Nanobody replacements against a bacterial putative Se/S carrier protein-like domain

Target, a putative Se/S carrier protein-like domain-containing protein: MRYIATFYSHFGAIRFKNEAHSSVTSIELMPVPRNLSSSCGTCARFEAPDDYTYQCDESGEVEQVVRETDNGFEQIYSST

Starting binder, a 112-residue nanobody (VHH): EVQLVESGGGLVQAGGSLRLSCVASGITIEDHFLAWYRQPPGNERDWVATIYLDLKSYADSVKGRFTVSRDNAKNTLYLQMNSLEPEDTATYYCWDSDNEIWGQGTLVTVSS

Structure prediction before any mutation:
Amino acid sequence: MRYIATFYSHFGAIRFKNEAHSSVTSIELMPVPRNLSSSCGTCARFEAPDDYTYQCDESGEVEQVVRETDNGFEQIYSST
Amino acid sequence: EVQLVESGGGLVQAGGSLRLSCVASGITIEDHFLAWYRQPPGNERDWVATIYLDLKSYADSVKGRFTVSRDNAKNTLYLQMNSLEPEDTATYYCWDSDNEIWGQGTLVTVSS
């Protein structure tokens, strides 16, 4: 399954890529898609198992995580 | 008037090296989130490398072969590409996240 994480800052995006858990693969930093809101213009697109859940880390930099679907995005985590 | 202009692309043999440049004008890039992307022929644009301040990150496919850097005095972003392979053939773009702008691209062709 493919997912997108968005961040409050550019630092969060780089940290996410560099510190990702082994179950998270194929991480690509990219511009945020037009139909997805974000506080900064960079997101991380990655692959993880179908049952993947995001556990908020101590940094608080991840704003949301969405699963890519045929019809758009399904939000699986939001910090607010 | 804000522009990013890539250069340094060309034809190179497999195993060779190239250094790409991205010169910024109308903005100062020292503290910007900057990235290199590439678009192989007939494919989508793929992330290659990112630099933010002194922090760098690389796609797994280029890690150890490519190095991103910035010269603040020249307002220029660089990509040093070593040990080039035919699958590195693509148009390479620089991107400034802070201004949400792309360069026009520079073509790199790696022949076997």

Residues are numbered sequentially along each chain, without an antibody numbering scheme. The site on the target combines a helical face (His10, Phe11, Ile14, Lys17, Asn18), strand residues (Glu28, Leu29, Met30, Pro31, Thr42) and loop residues (Ser26, Ile27, Gly41). The starting binder meets the helix mainly through CDR1 and CDR2, and the strands largely through framework residues Tyr37 and Trp47 and through CDR3. Its Asp60 forms a salt bridge with target Lys17.

Every structure and every effect on binding described here comes from computational prediction, not measurement. Each candidate is made from, and compared with, the template, meaning the best design so far.

Candidate 1. Ser97Asp, in CDR3, is disfavored by the calculation. The binder's Ser97 hydrogen-bonds to target Thr42, whereas the variant cannot be placed reliably on the target. Aspartate adds a negative charge but can still accept hydrogen bonds, so the original contact alone does not explain the result.

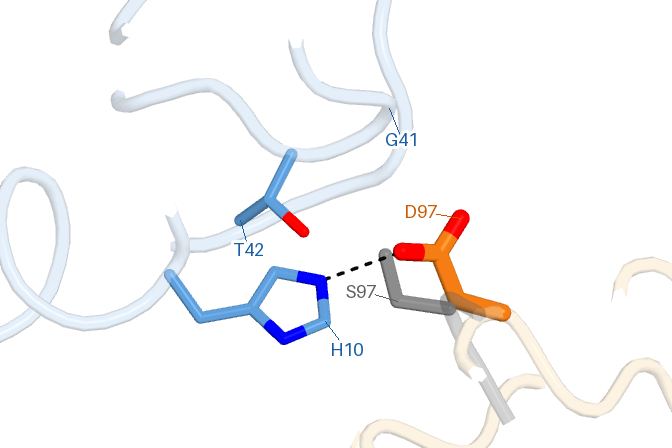
Ser97Asp near target His10, Gly41 and Thr42, with the old side chain in gray, the new one in orange and target residues in blue. The close-ups each come from a single predicted structure, whose polar contacts are dashed; the text follows the consensus of the predictions, so the two can differ.

Candidate 2. Asp98Phe, at the next CDR3 position, ranks lower than the template. The aspartate only grazes target His10, and with phenylalanine the binding arrangement becomes uncertain. So little contact is at stake that the cause is unclear.

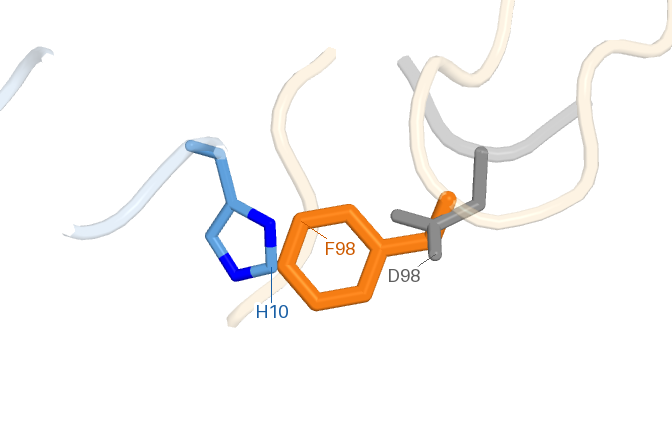
Asp98Phe beside target His10.

Candidate 3. Phe33Leu in CDR1, Thr50Ser in CDR2 and Ser97Arg in CDR3 are together computed to be unfavorable. In the template, Phe33 rests against target His10, Ile14 and Thr42, Thr50 against Ile14 and Leu29, and Ser97 bonds to Thr42. The variant has no dependable placement. Two packing side chains shrink while a small polar one becomes long and positive, and their effects cannot be separated.

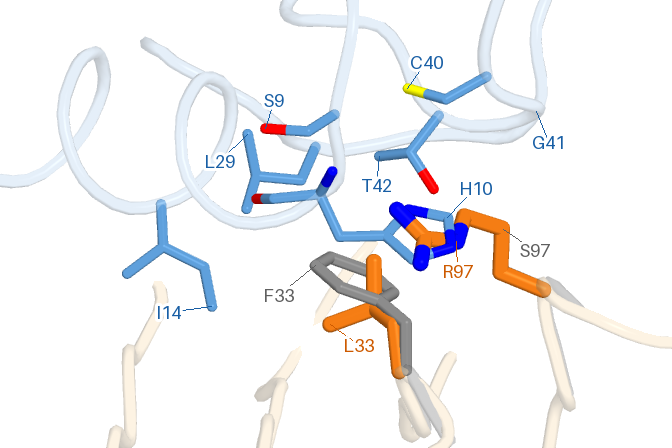
Phe33Leu and Ser97Arg laid onto the earlier design's pose, near target His10, Ile14, Leu29, Gly41 and Thr42.

Candidate 4. Tyr52Val, in CDR2, is predicted to be harmful. The tyrosine lies against His10 and Ile14 on the target helix, and with valine no clear binding mode emerges. A short, branched side chain probably cannot cover the same surface, and it also lacks the hydroxyl.

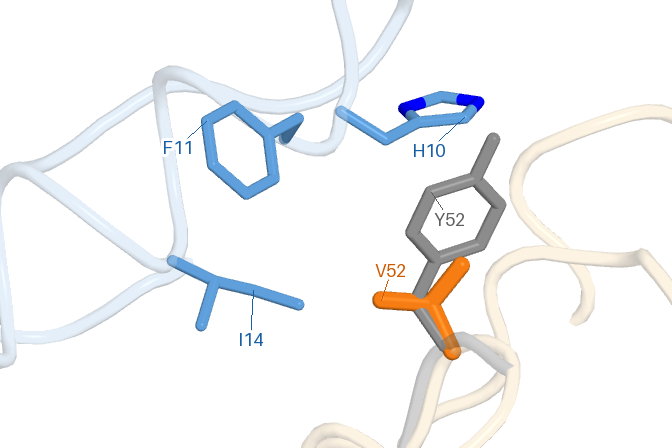
Tyr52Val laid onto the earlier design's pose, with target His10, Phe11 and Ile14.

Candidate 5. The calculation disfavors Ser57Phe, in CDR2. The serine hydrogen-bonds to target Asn18, while the phenylalanine variant has no well-defined position on the target. The replacement both removes a hydroxyl and adds a large ring, which may crowd this part of the helix.

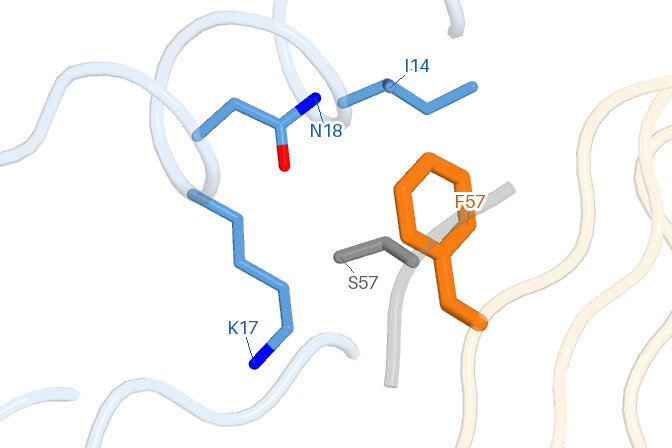
Ser57Phe near target Ile14, Lys17 and Asn18.

Candidate 6. Ser57Ala ranks higher and becomes the template. The hydrogen bond from position 57 to target Asn18 gives way to a contact between the alanine methyl and Lys17, whose side chain is largely hydrocarbon. The binder's Tyr58 also loses its backbone hydrogen bond to Lys17. Since the prediction improves despite these losses, the serine hydroxyl appears dispensable, and bulk is the likelier problem in candidate 5.

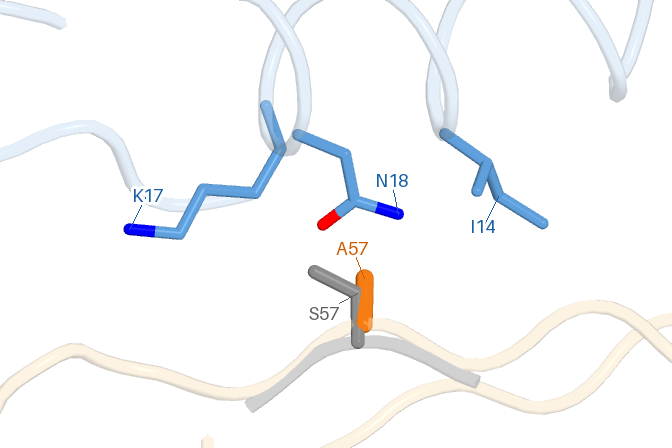
Ser57Ala near target Ile14, Lys17 and Asn18.

Candidate 7. Phe33His, Tyr52Phe and Ser97Gly, one in each CDR, rank lower as a set. The binder's His33 hydrogen-bonds to target His10 and still touches Thr42, but gives up Ile14. Phe52 keeps the contact with His10 and adds Phe11. Gly97 loses the bond to Thr42, and framework Tyr37 loses its bond to the backbone of target Leu29. The new contacts apparently do not offset the lost ones, though no single replacement can be blamed.

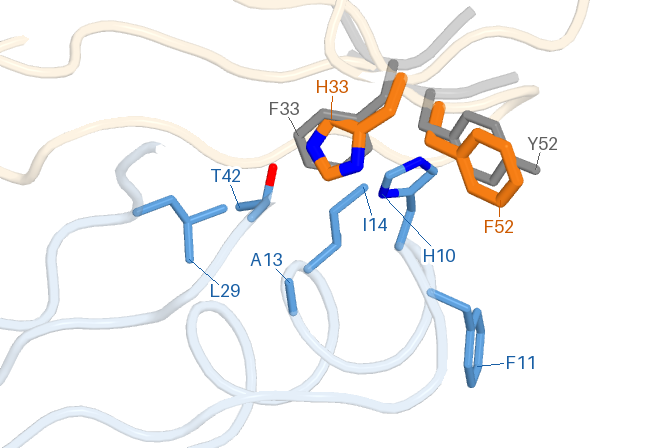
Phe33His and Tyr52Phe among target His10, Phe11, Ile14 and Thr42.

Candidate 8. Phe33Trp, with Tyr52Ser and Leu53Tyr in CDR2, is computed to be strongly unfavorable. In the template, Phe33 and Tyr52 both meet target His10, and Leu53 makes no consistent contact. The variant's placement is unresolved. Enlarging one ring while removing the other plausibly spoils the fit around the helix, but the replacement at 53 may contribute.

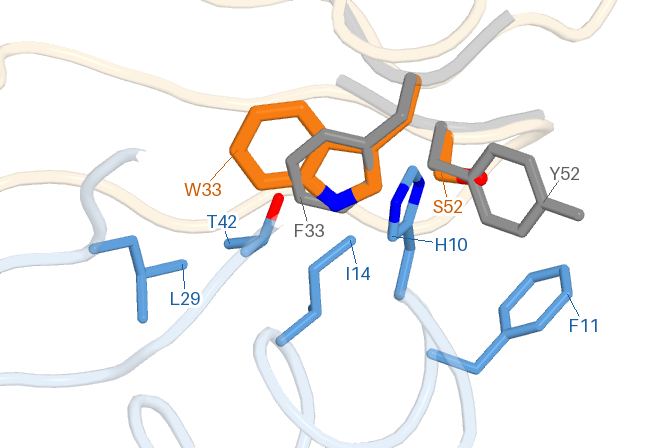
Phe33Trp and Tyr52Ser near target His10, Phe11, Ile14 and Thr42.

Candidate 9. Lys56Ile in CDR2, with Ser97Asn and Asn99Glu in CDR3, is predicted to be harmless but no improvement, so the template stays. Position 56 keeps its hydrogen bond to target Asn18, which uses the binder's backbone and so need not depend on the side chain. Asn97 preserves the bond to Thr42 and adds contact with Gly41. Position 99 has no lasting contact with the target before or after.

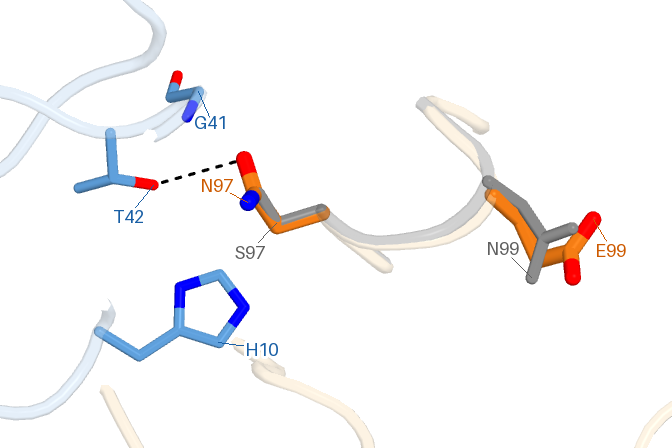
Ser97Asn and Asn99Glu, with target His10, Gly41 and Thr42.

Candidate 10. Leu53Glu, Lys56Ile and Ala57Asn, all in CDR2, rank far lower. The template's backbone bond from 56 to target Asn18 and its Ala57 contact with Lys17 cannot be followed in the variant, whose placement is unreliable. Ile56 is tolerated in candidate 9, so suspicion falls more on the new charge at 53 or the larger polar side chain at 57.

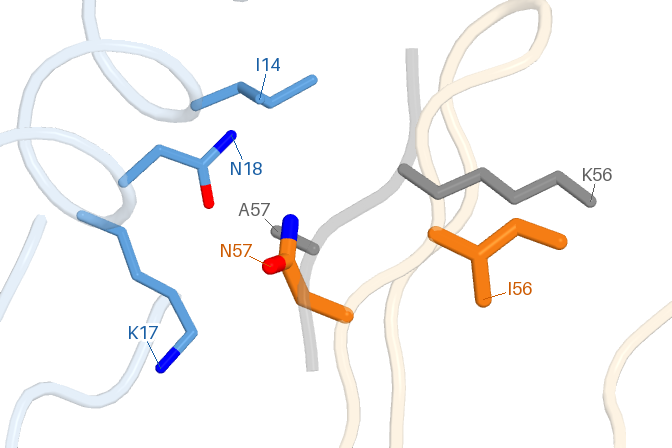
Ala57Asn and Lys56Ile near target Ile14, Lys17 and Asn18.

Candidate 11. Thr50Asp, Lys56Arg and Tyr58Ser, also in CDR2, are strongly disfavored by the calculation. Before the change, Thr50 sits against target Ile14 and Leu29, Lys56 bonds through its backbone to Asn18, and Tyr58 brushes Lys17. Afterward, no convincing complex is predicted. A carboxylate facing two hydrophobic side chains is a plausible cost, although it is not tested alone.

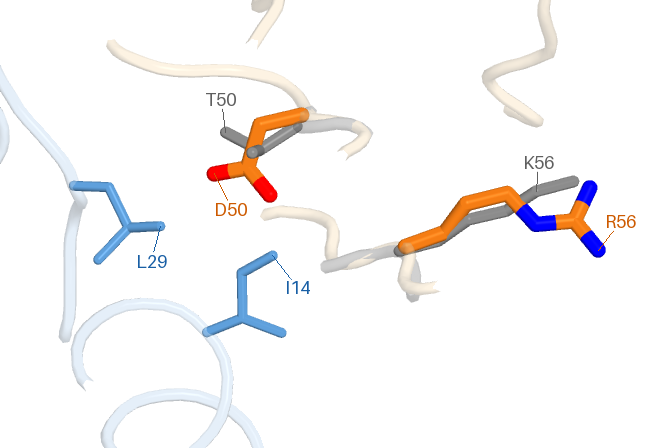
Thr50Asp and Lys56Arg laid onto the earlier design's pose, with target Ile14 and Leu29.

Candidate 12. Thr50Ser, Leu53Phe and Asp98Phe are together computed to be favorable, and all three enter the template. Ser50 withdraws from target Ile14 and keeps only a light touch on Leu29. Phe53 reaches target Phe11, where leucine made no consistent contact, and Phe98 lies against His10. The binder's Ser97 also gains packing and a hydrogen bond with His10, and its Trp102 gains contact with Pro31. Fuller coverage of His10 and Phe11 may explain the gain, but the credit belongs to the set, especially as Asp98Phe alone ranks lower in candidate 2.

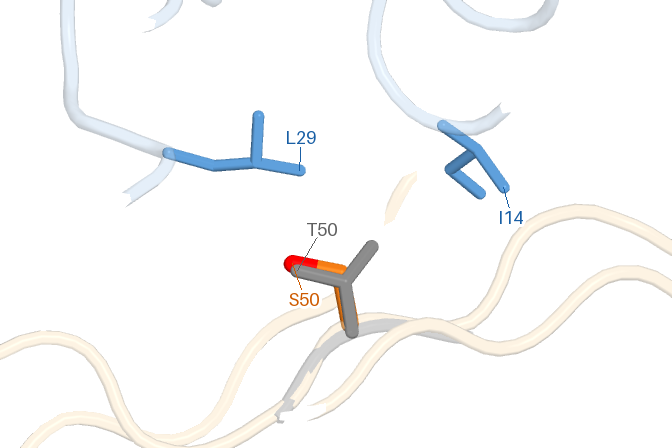
Thr50Ser near target Ile14 and Leu29.

Candidate 13. Phe33Val, in CDR1, is predicted to be very harmful. The phenylalanine spans target His10, Ile14 and Thr42, linking the helix to a strand, and the valine variant finds no settled position. This isolated replacement suggests that hydrophobicity is not enough here and that the ring's size and shape matter.

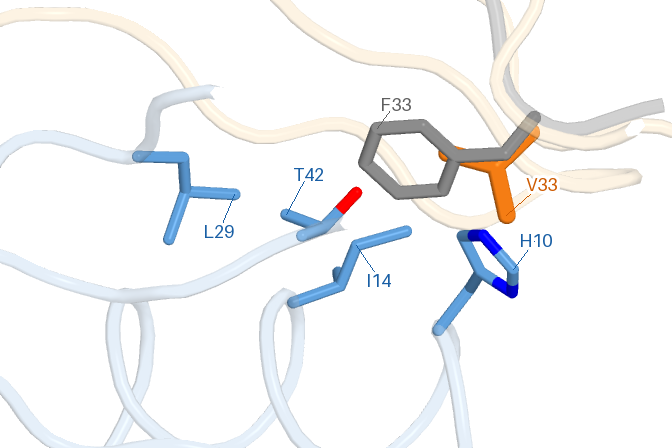
Phe33Val among target His10, Ile14, Leu29 and Thr42.

Candidate 14. Ser97Asp, now on the current template, is favored by the calculation and carried forward. Like the serine, the aspartate hydrogen-bonds to target His10 and Thr42, but its packing shifts from His10 to Gly41. A close approach of like charges, binder Asp46 and target Glu28, also disappears. A carboxylate may suit the two hydrogen-bond donors better than a hydroxyl does. The opposite outcome in candidate 1 suggests that the benefit depends on the intervening replacements, after which position 97 already reaches His10.

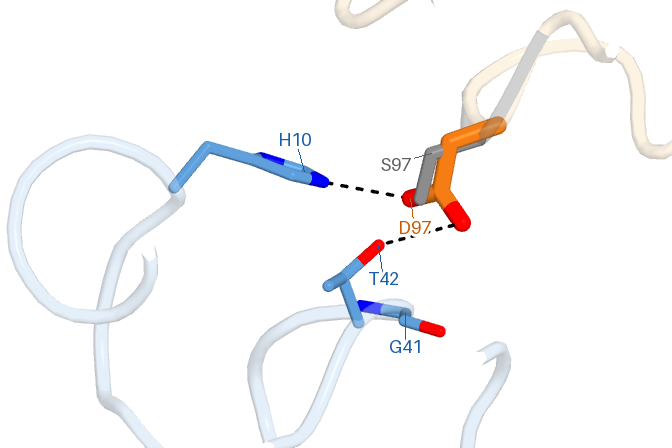
Ser97Asp with target His10, Gly41 and Thr42.

Candidate 15. Tyr52His, Leu55Glu and Ala57Phe, in CDR2, rank far below the template. There, Tyr52 covers target His10 and Phe11, Leu55 covers Phe11 and Ile14, and Ala57 meets Lys17. The variant cannot be positioned with any certainty. It puts a charge against a hydrophobic patch, shrinks the ring at 52 and repeats the bulky replacement of candidate 5, any of which could be costly.

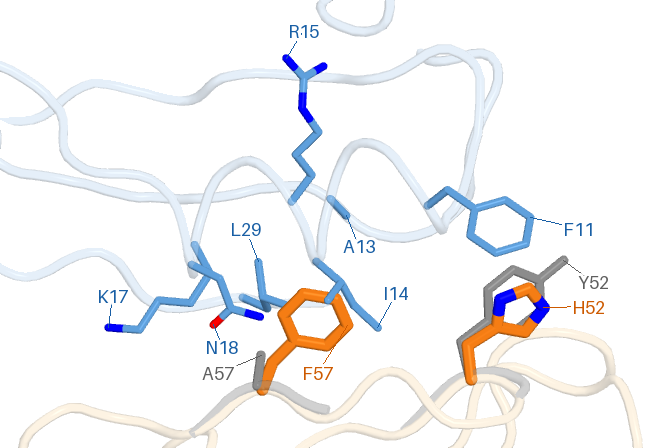
Ala57Phe and Tyr52His laid onto the earlier design's pose, near target Phe11, Ile14, Lys17 and Asn18.

Candidate 16. Tyr52Phe, this time alone, is computed to be strongly unfavorable. The tyrosine contacts target His10 and Phe11, and without its hydroxyl the complex is no longer predicted reliably. The contacts do not explain this: the hydroxyl has no identified hydrogen bond to the target, and Phe52 reaches both residues in candidate 7.

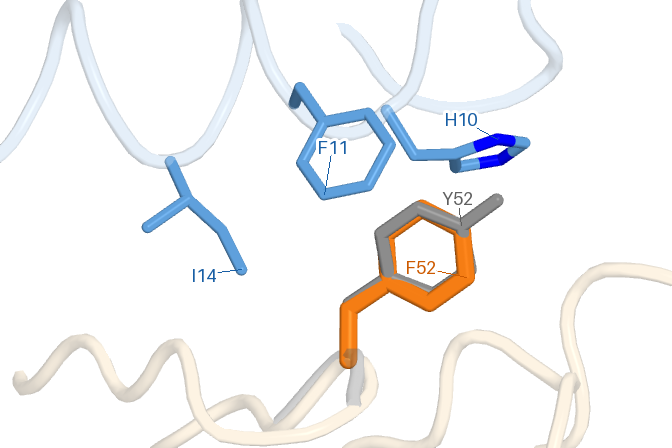
Tyr52Phe laid onto the earlier design's pose, with target His10, Phe11 and Ile14.

Candidate 17. Phe98Asp, which restores the starting residue, ranks about level with the template, so Phe98 stays. Contact with target His10 dwindles to a graze, while the binder's Asp97 gains a hydrogen bond to the backbone of Thr42. The two changes may offset each other. Phe98 appears dispensable at this stage, which hints that the replacements at 50 or 53 matter more in candidate 12.

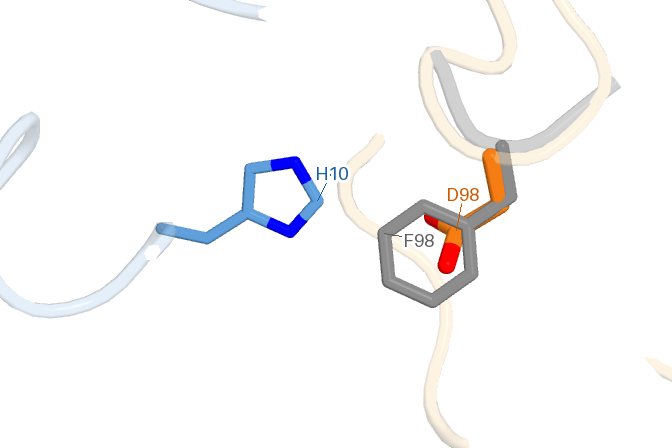
Phe98Asp beside target His10.

Candidate 18. Ser50Arg, in CDR2, is predicted to be very harmful. The serine makes only marginal contact with target Leu29, and the arginine variant has no trustworthy placement. A long, charged side chain probably fits poorly beside Ile14 and Leu29, so light contact need not mean spare room.

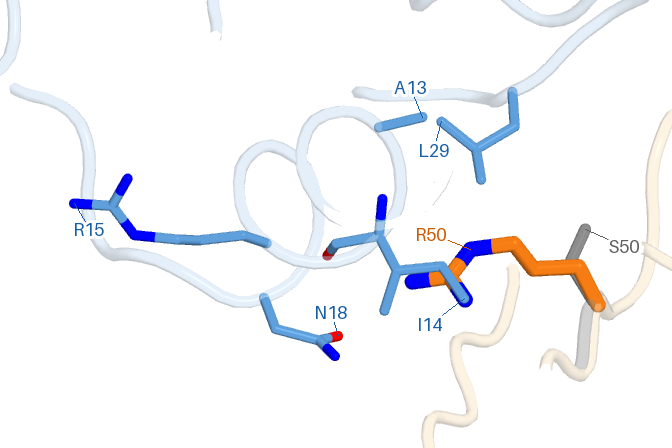
Ser50Arg laid onto the earlier design's pose, near target Ile14, Asn18 and Leu29.

The best design overall is candidate 14, which carries Thr50Ser, Leu53Phe, Ser57Ala, Ser97Asp and Asp98Phe. It ranks far higher than the starting binder, and its interface is predicted with confidence.

Final binder: EVQLVESGGGLVQAGGSLRLSCVASGITIEDHFLAWYRQPPGNERDWVASIYFDLKAYADSVKGRFTVSRDNAKNTLYLQMNSLEPEDTATYYCWDDFNEIWGQGTLVTVSS

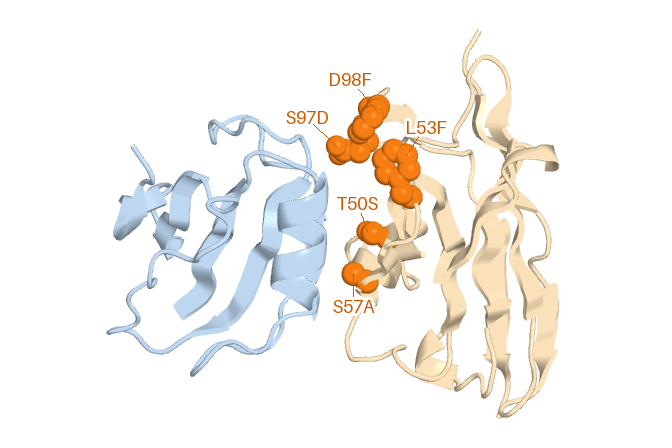
The whole final complex, with the target in pale blue, the binder in pale orange and the side chains that differ from the start as orange spheres.

Against this target, the predictions favor aromatic and hydrophobic cover over His10, Phe11 and Ile14, supplied by the binder's Phe33, Tyr52, Phe53 and Leu55. Phe33 and Tyr52 look least replaceable, since every candidate altering either ranks lower, while Phe53 is supported only as part of a set. Small, uncharged residues are favored at 50, facing target Leu29, and at 57, where alanine meets Lys17. Position 97 suits a compact hydrogen-bonding side chain for target His10 and Thr42, with aspartate favored only once the other replacements are present. Positions 56, 98 and 99 appear more tolerant, depending on context.

The binder's Tyr37, Trp47 and Trp95 cover the target strand from Glu28 to Pro31, and its Asp60 pairs with Lys17, though none of these is tested by replacement. The predictions argue against shrinking the ring at 33, removing the ring or hydroxyl at 52, adding bulk at 57 and placing charge at 50. They also caution against assuming that a replacement behaves the same way on a different template.